The binder covers a patch of its target where one face of a helix, a short strand and the adjoining loops meet, mixing hydrophobic side chains with polar and positively charged ones. The target is a RelE/ParE family toxin of a type II toxin-antitoxin system from an unclassified Bradyrhizobium, or possibly one domain of that protein.

Target sequence: MMVEYAASARRDLEGIAAYYRIASGAEVAKLASEHLRHVIDLIAKNPRIGRVVAGRPQVRAFVVPNYPYKLFYRERDNATEILRIYHTSRRPF

Starting minibinder, 84 residues: SDEAIKKKLIKRLKSYMQTLIDEGYTIKHLKILMNFTLETWLNMLIRMGMSKKKAKKMIKKIKKETDKFLKKNVEGYDPDKDDQ

Here is the predicted structure of the unmutated complex.
């Protein structure tokens, strides 16, 4: 499955990487970015793994393990489109 | 200590799995998310300085305990069945 990123998702990824670089240094930012890439790959291989968002039946939400983020995506004909990566107040695991 | 780390990670994985059970995740997705989490923890343990051999042994024990939990709490769960 191909992966596509909405403009807002690209900005979210850049902001997360910048946040960790400033708060914790380049190595921690790299680990966070690598983890998010692995999560996105998991979603592309398992597109129904996220929970359908109430009121938006084509949009799914996935709680990122080990990091305080929720990822929103939808399936297109031949791609998984990443829409947003949102900081959550809830601790993931 | 290694035993303390293991006990903490078992507790965290069971809690995560219970959240997924409560939200109605399928057995297929429970297994995918469990294995993804275990691989993430394996890499983390090695980066923190644990030998690869020791880290793999710890992950196996965590998986075994979590499989016991899932067998008890999820009807039809079979850790040895590949097509669930």
């Amino acid at each position: 499955m191909m992966v596509e990123y909405a403009a807002s998702a690209r900005r979210d990824l850049e902001g997360i990487a910048a946040y960790y670089r400033i708060a914790s240094g380049a190595e921690v930012a790299k680990l966070a970015s690598e983890h998010l890439r692995h999560v996105i790959d998991l979603i592309a291989k398992n597109p129904r793994i996220g929970r359908v968002v109430a009121g938006r039946p084509q949009v799914r939400a996935f709680v990122v393990p080990n990091y305080p983020y929720k990822l929103f995506y939808r399936e297109r004909d031949n791609a998984t489109e990443i829409l947003r990566i949102y900081h959550t107040s809830r601790r993931p695991f | 200590s290694d035993e303390a780390i293991k006990k903490k990670l078992i507790k965290r994985l069971k809690s995560y799995m219970q959240t997924l059970i409560d939200e109605g995740y399928t057995i297929k997705h429970l297994k995918i998310l469990m294995n993804f989490t275990l691989e993430t923890w394996l890499n983390m343990l090695i980066r923190m300085g644990m030998s690869k051999k020791k880290a793999k042994k710890m992950i196996k024990k965590i998986k075994k305990e979590t499989d016991k939990f899932l067998k008890k709490n999820v009807e039809g769960y079979d850790p040895d069945k590949d097509d669930q």

All structures and outcomes here are computed, and none has been confirmed by experiment. Each variant changes the binder alone and is built on the running best, which is initially the starting design.

## Positions 16 and 25

In the variant taking both tyrosine 16 and tyrosine 25 to histidine, predicted binding is far weaker than in the running best. Tyr16, in the binder's first helix, lies against target Phe93, while Tyr25, in the following loop, grazes target Ile49 and Arg51. The model cannot place the variant reliably. Smaller, more polar rings may suit these sites poorly, but the two changes cannot be separated.

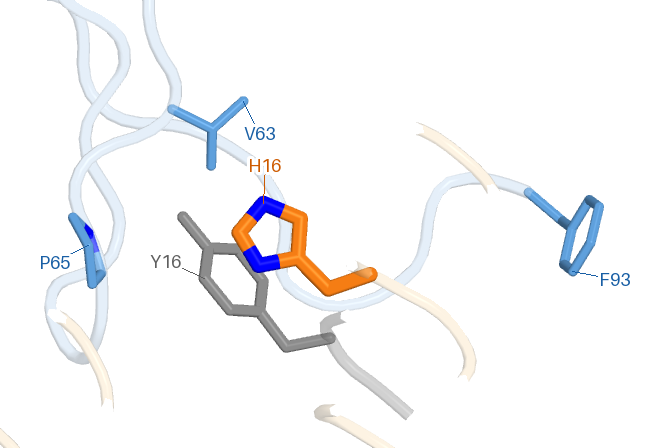
Tyrosine 16 to histidine near target Val63, Pro65 and Phe93, with the old side chain gray, the new one orange and target residues blue. In every panel, a dashed line is a polar contact in that particular model; the description keeps to bonds found in a majority of the models.

## Position 15

Judged against the running best, serine 15 to alanine confers essentially no change in predicted binding. Ala15 sits more closely against target Phe93 than the serine does, and binder Tyr16 gains contact with target Val63. These additions bring no evident benefit, and the serine stays.

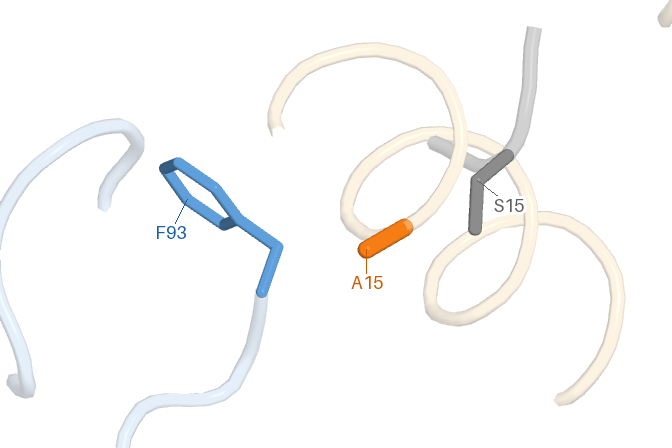
Serine 15 to alanine beside target Phe93.

## Position 32

Isoleucine 32 to serine is modelled, and the verdict is a large loss. From the binder's second helix, Ile32 rests on target Leu42, Asn46 and Ile49; with serine, no dependable complex emerges. A small hydroxyl side chain probably cannot replace the hydrocarbon covering this largely hydrophobic spot.

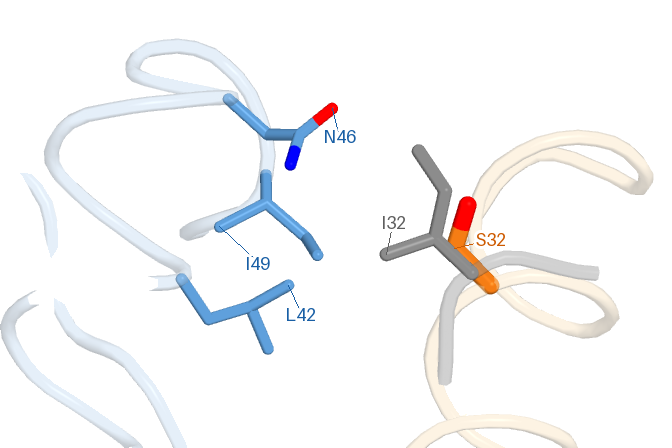
Isoleucine 32 to serine beside target Leu42, Asn46 and Ile49.

## Positions 29 and 41

Consider histidine 29 to tyrosine with tryptophan 41 to tyrosine, which together improve predicted binding. Tyr29 keeps the histidine's contacts with target Arg48 and Ile49. Tyr41 only brushes target Asn66, to which the tryptophan forms a hydrogen bond, and binder Ile32 loses contact with target Asn46. The contacts do not explain the gain. Both changes are carried forward.

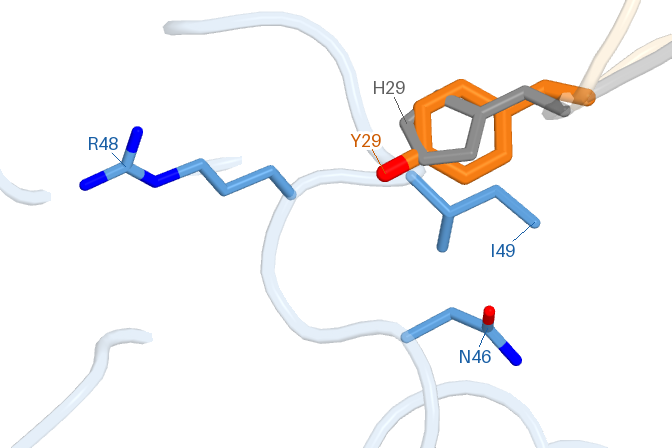
Histidine 29 to tyrosine near target Asn46, Arg48 and Ile49.

## Positions 23 and 33

Glutamate 23 to tyrosine with leucine 33 to tyrosine is predicted to be highly detrimental to binding. In the running best, Glu23 forms a backbone hydrogen bond with target Arg51, and Leu33 lies against target Ile49 and Phe62. The variant has no reliable placement. A ring at 33 may crowd the surface, although either change could be responsible.

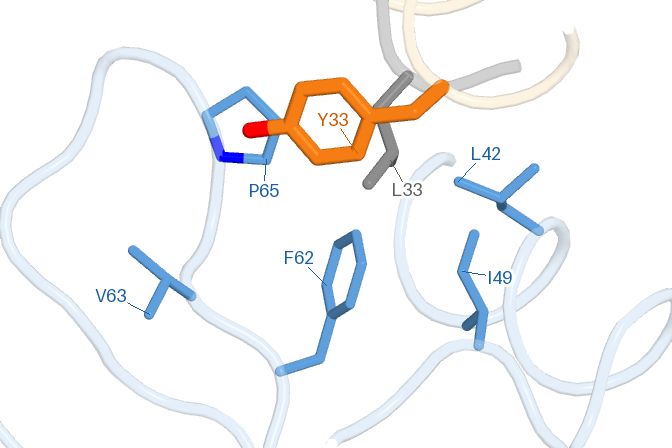
Leucine 33 to tyrosine among target Leu42, Ile49, Phe62, Val63 and Pro65.

## Positions 23 and 36

Assuming the binder acquires glutamate 23 to isoleucine and phenylalanine 36 to leucine, the complex is expected to be much less stable. Phe36 spans target His35, His38, Val39, Leu42 and Pro65, a shelf that leucine may cover poorly. The variant's position is uncertain, and the accompanying change at 23 prevents assigning a cause.

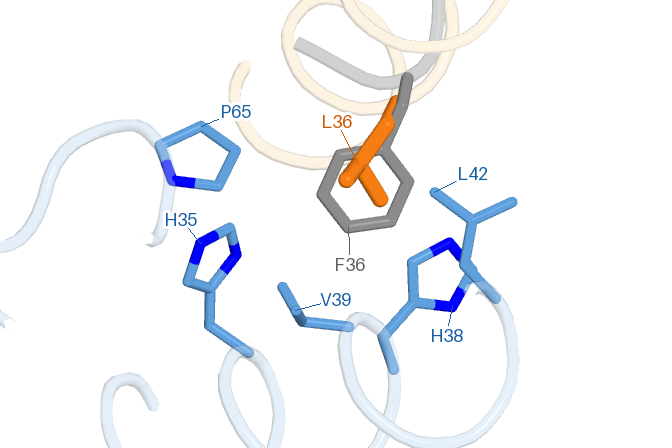
Phenylalanine 36 to leucine against target His35, His38, Val39, Leu42 and Pro65.

## Positions 12 and 29

In the variant combining arginine 12 to lysine with tyrosine 29 to histidine, predicted binding is stronger than in the running best. Arg12 contacts target Phe93, whereas Lys12 skims target Asn66. The restored His29 retains target Ile49 but not Arg48.

Elsewhere, binder Thr19 meets target Val63, Glu23 forms a salt bridge with target Lys70, and Gly24 makes a backbone hydrogen bond with target Arg51. Binder Tyr16 leaves target Phe93, and Tyr25 loses a hydrogen bond to the backbone of target Ile49. The first helix appears to settle toward the target's strands, which may explain the gain, though neither change can be credited alone. The running best now carries Lys12, His29 and Tyr41.

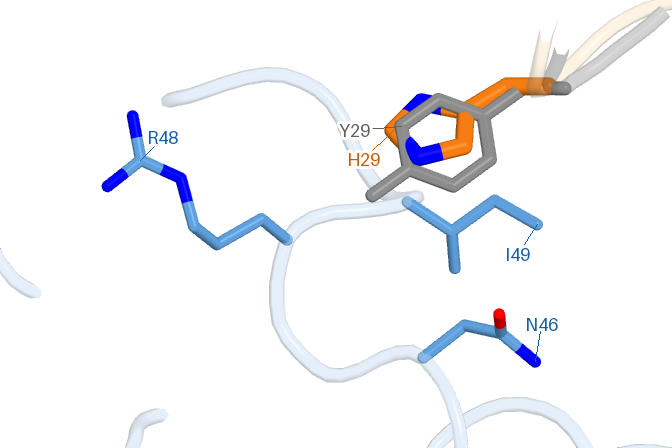
Tyrosine 29 to histidine near target Asn46, Arg48 and Ile49.

## Positions 23 and 36 revisited

Judged against the running best, glutamate 23 to aspartate with phenylalanine 36 to leucine confers greatly diminished predicted binding. Aspartate keeps the charge but may be too short to reach target Lys70, while leucine removes the ring from the shelf. With no credible arrangement of the complex, both explanations remain open.

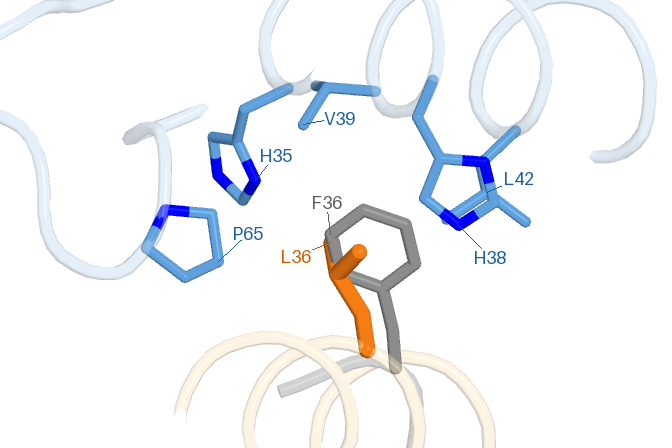
Phenylalanine 36 to leucine beside target His35, His38, Val39, Leu42 and Pro65.

## Position 75

For glutamate 75 to proline, the computed verdict is neutral. Neither residue makes lasting contact with the target from this binder loop, which probably explains the tolerance. The change is not retained.

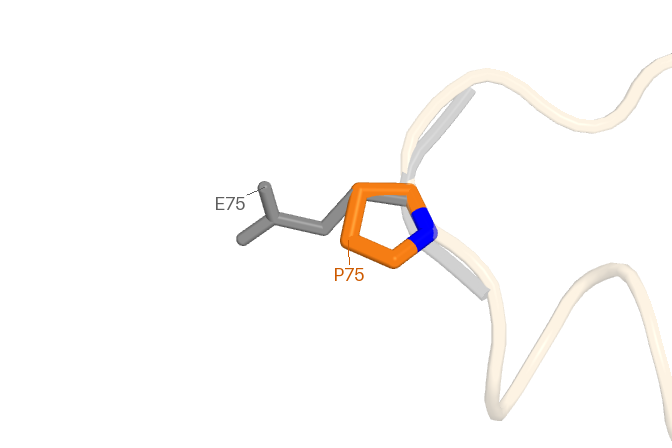
Glutamate 75 to proline, with no target residue close enough to be drawn.

## Position 47

Consider arginine 47 to phenylalanine, which sharply worsens predicted binding. Both side chains reach target Leu31 from the second helix, but binder Thr19 loses target Val63. Arginine may be preferred because it offers both a hydrocarbon stem and a positive tip near target Glu34, its salt-bridge partner in the starting design. That bridge is absent from the running best, so the explanation is tentative.

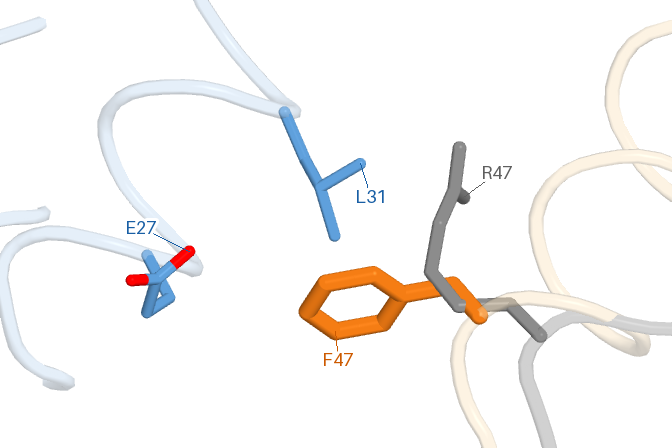
Arginine 47 to phenylalanine near target Glu27 and Leu31.

## Positions 25 and 33

Tyrosine 25 to phenylalanine with leucine 33 to isoleucine is likely, by the model, to be very detrimental. Phe25 keeps target Arg51 but loses Ile49, while Ile33 retains target Ile49 and Phe62. Binder Arg47 regains its salt bridge with target Glu34, yet the links from binder Thr19, Glu23 and Gly24 to target Val63, Lys70 and Arg51 disappear. Two conservative changes thus seem enough to unsettle this side of the interface.

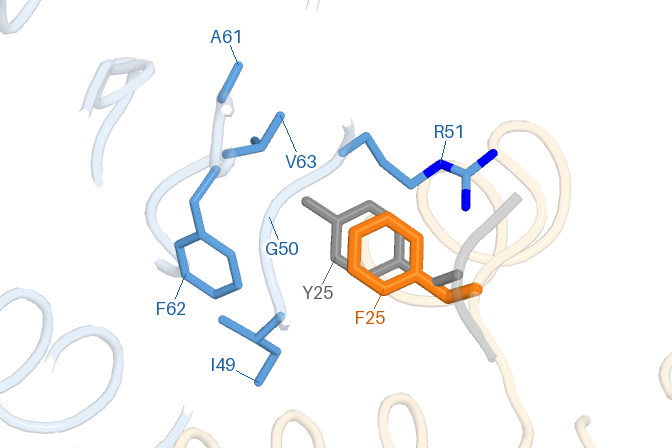
Tyrosine 25 to phenylalanine near target Ile49, Arg51, Phe62 and Val63.

## Positions 23 and 47

With glutamate 23 to arginine and arginine 47 to glutamine, the complex is predicted to be far less stable. Arg23 would put a positive charge near target Lys70 in place of a salt bridge, and glutamine shortens and neutralizes the side chain resting on target Leu31. Either could matter, but the modelled complex is too uncertain to tell.

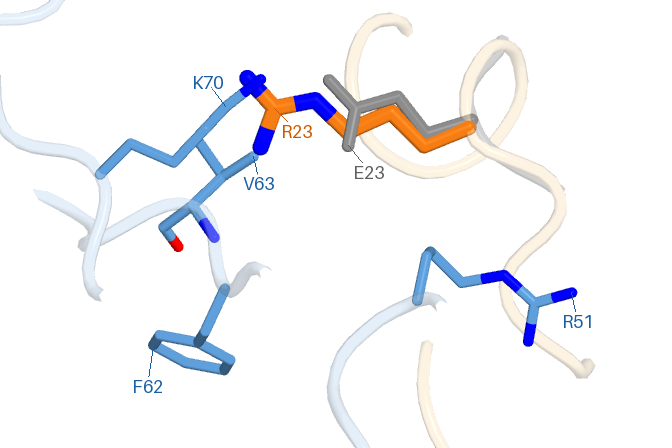
Glutamate 23 to arginine, laid onto the earlier design's pose, near target Arg51, Phe62, Val63 and Lys70.

## Positions 33 and 47

In the variant pairing leucine 33 to tryptophan with arginine 47 to tyrosine, modelled binding is much weaker, and no trustworthy placement is found. Tryptophan may be too bulky beside target Ile49 and Phe62. However, a ring at 47, facing target Leu31, has already proved costly on its own.

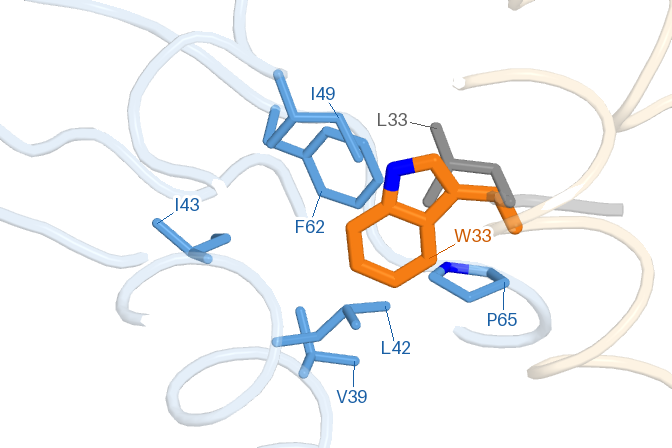
Leucine 33 to tryptophan among target Val39, Leu42, Ile49, Phe62 and Pro65.

## Positions 20 and 36

Against the running best, leucine 20 to tyrosine with phenylalanine 36 to tyrosine confers much poorer predicted binding. Tyr36 keeps the phenylalanine's partners, and Tyr20 keeps target Val63 while adding a hydrogen bond to its backbone. Binder Tyr16 gives up its own packing and hydrogen bond there and shifts to target Asn66, and binder Tyr25 gains target Phe62. Displacing Tyr16 or burying a hydroxyl at 36 could account for the loss.

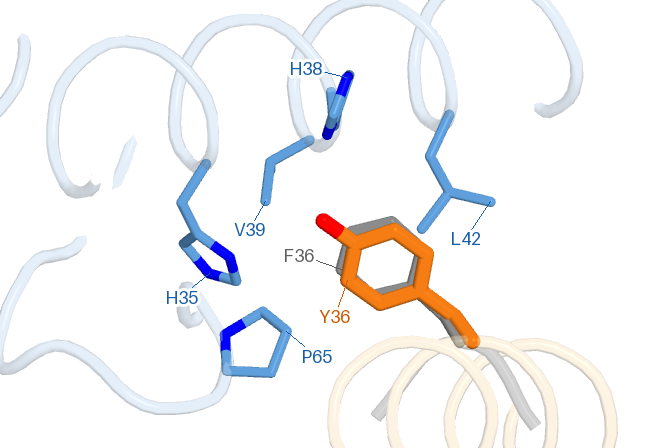
Phenylalanine 36 to tyrosine against target His35, His38, Val39, Leu42 and Pro65.

## Position 36

Phenylalanine 36 to leucine is modelled alone, and the verdict is a large loss. The binder no longer has a well-defined position on the target. This change is therefore sufficient to cause losses like those of the earlier pairs containing it, presumably because the shelf needs a broad, flat ring.

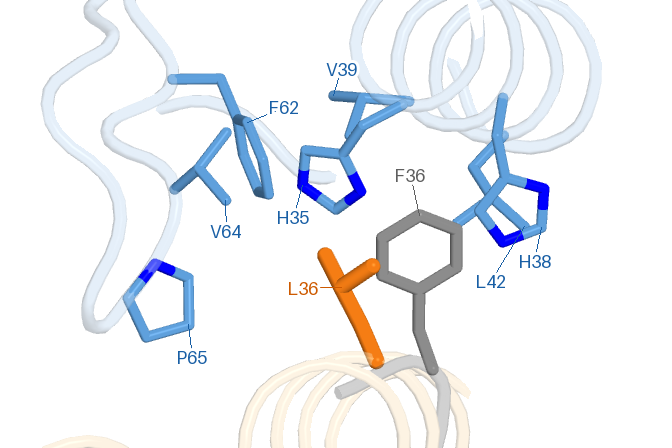
Phenylalanine 36 to leucine among target His35, His38, Val39, Leu42, Phe62 and Pro65.

## Position 33

Consider leucine 33 to alanine, which greatly improves predicted binding. Ala33 only grazes target Ile49 and Phe62, on which the leucine rests. Yet binder Tyr25 gains target Phe62, His29 recovers target Arg48, and Thr40 forms a hydrogen bond with target Asn66. Removing bulk plausibly lets the second helix seat more closely, consistent with the poor showing of the variants carrying tyrosine, isoleucine or tryptophan here. Ala33 joins the running best.

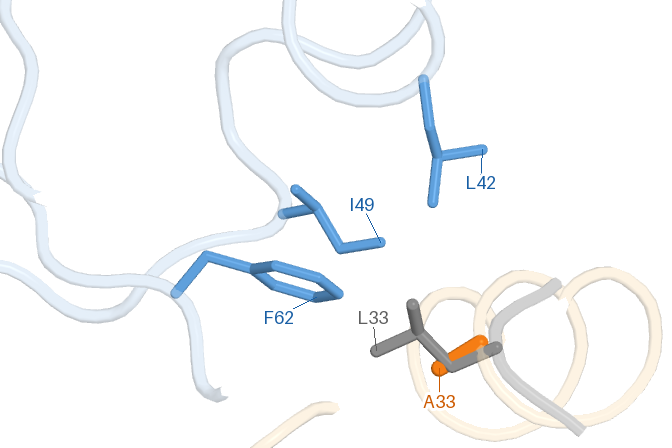
Leucine 33 to alanine beside target Leu42, Ile49 and Phe62.

## Positions 16 and 47

Tyrosine 16 to phenylalanine with arginine 47 to lysine is expected to be strongly detrimental to binding. Phe16 keeps target Val63 and Pro65 but loses Val64 and, lacking a hydroxyl, the hydrogen bond to the Val63 backbone. Lys47 has only a slight hold on target Leu31, and the bond from binder Thr40 to target Asn66 disappears. Each change sheds contacts, so both may contribute.

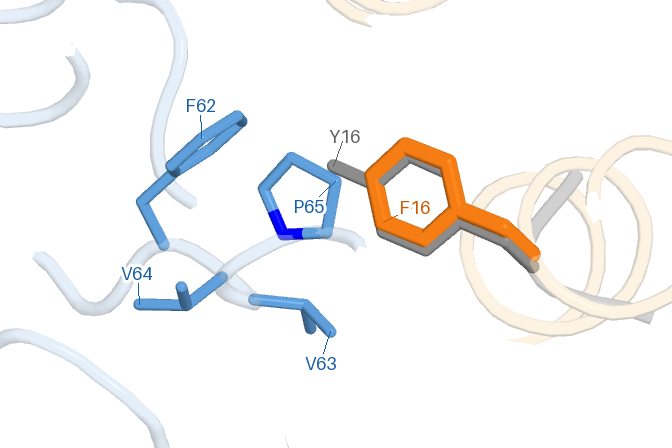
Tyrosine 16 to phenylalanine near target Phe62, Val63, Val64 and Pro65.

## Position 36 revisited

If the running best acquires phenylalanine 36 to leucine, the complex is predicted to be much less stable. Leu36 reaches target His38, Leu42 and Pro65 but misses His35 and Val39, and binder Thr40 loses its hydrogen bond to target Asn66. This supports the inference that leucine covers too little of the shelf.

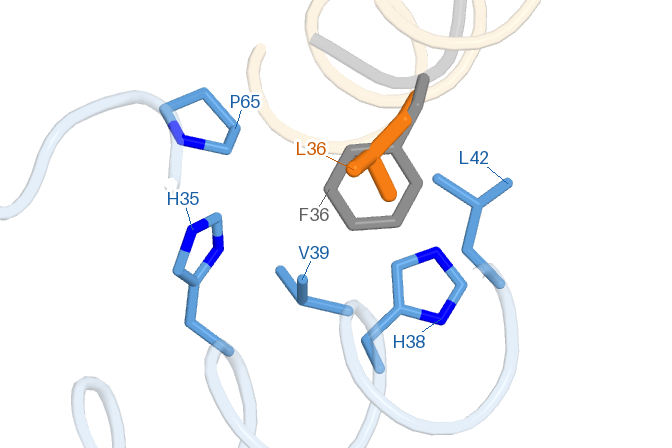
Phenylalanine 36 to leucine facing target His35, His38, Val39, Leu42 and Pro65.

## Position 41

In the tyrosine 41 to isoleucine variant, predicted binding is about as strong as in the running best. The faint contact with target Asn66 vanishes, while binder Ala33 sits more firmly on target Phe62. The ring seems dispensable, but the change brings no gain and is not kept.

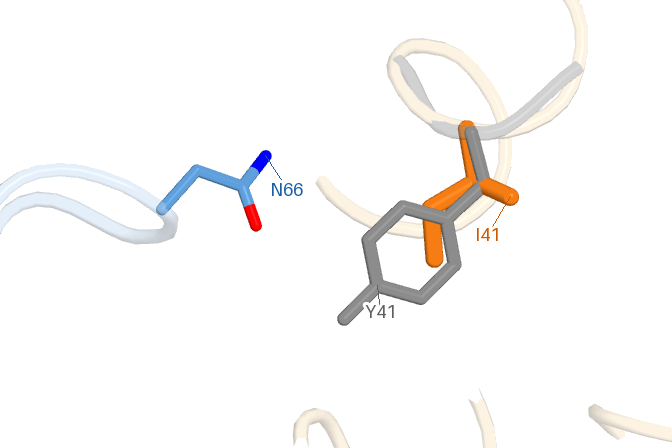
Tyrosine 41 to isoleucine near target Asn66.

## What the predictions favor

The best design overall carries arginine 12 to lysine, leucine 33 to alanine and tryptophan 41 to tyrosine. Its interface is confidently modelled, and its predicted binding is far better than that of the starting design.

Final sequence: SDEAIKKKLIKKLKSYMQTLIDEGYTIKHLKIAMNFTLETYLNMLIRMGMSKKKAKKMIKKIKKETDKFLKKNVEGYDPDKDDQ

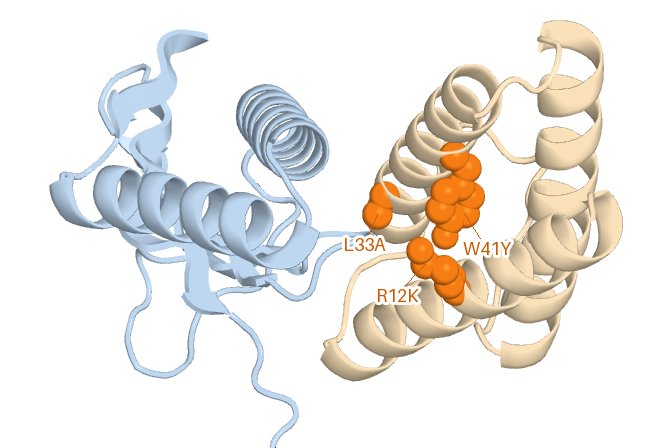
The final complex, with the target pale blue, the binder pale orange and side chains that differ from the start as orange spheres.

Along the binder's second helix, the predictions favor phenylalanine at 36 across the shelf formed by target His35, His38, Val39, Leu42 and Pro65, and a hydrophobic isoleucine at 32 over target Leu42 and Ile49. Between them, position 33 does best with a small alanine. Arginine is preferred at 47, against target Leu31, while His29 meets target Arg48 and Ile49, and Thr40 supplies a hydrogen bond to target Asn66.

On the other side, binder Tyr16, Thr19 and Leu20 gather around target Val63, and binder Tyr25 covers target Ile49, Arg51 and Phe62. Both tyrosines form hydrogen bonds with the Val63 backbone, and binder Glu23 pairs with target Lys70. The case for these tyrosines and the acidic side chain is less direct, since it rests on paired changes.

Binder positions 15, 41 and 75 tolerate the single changes tried. The predictions argue against shrinking the side chains at 32 or 36, placing a ring at 47, or keeping bulk at 33.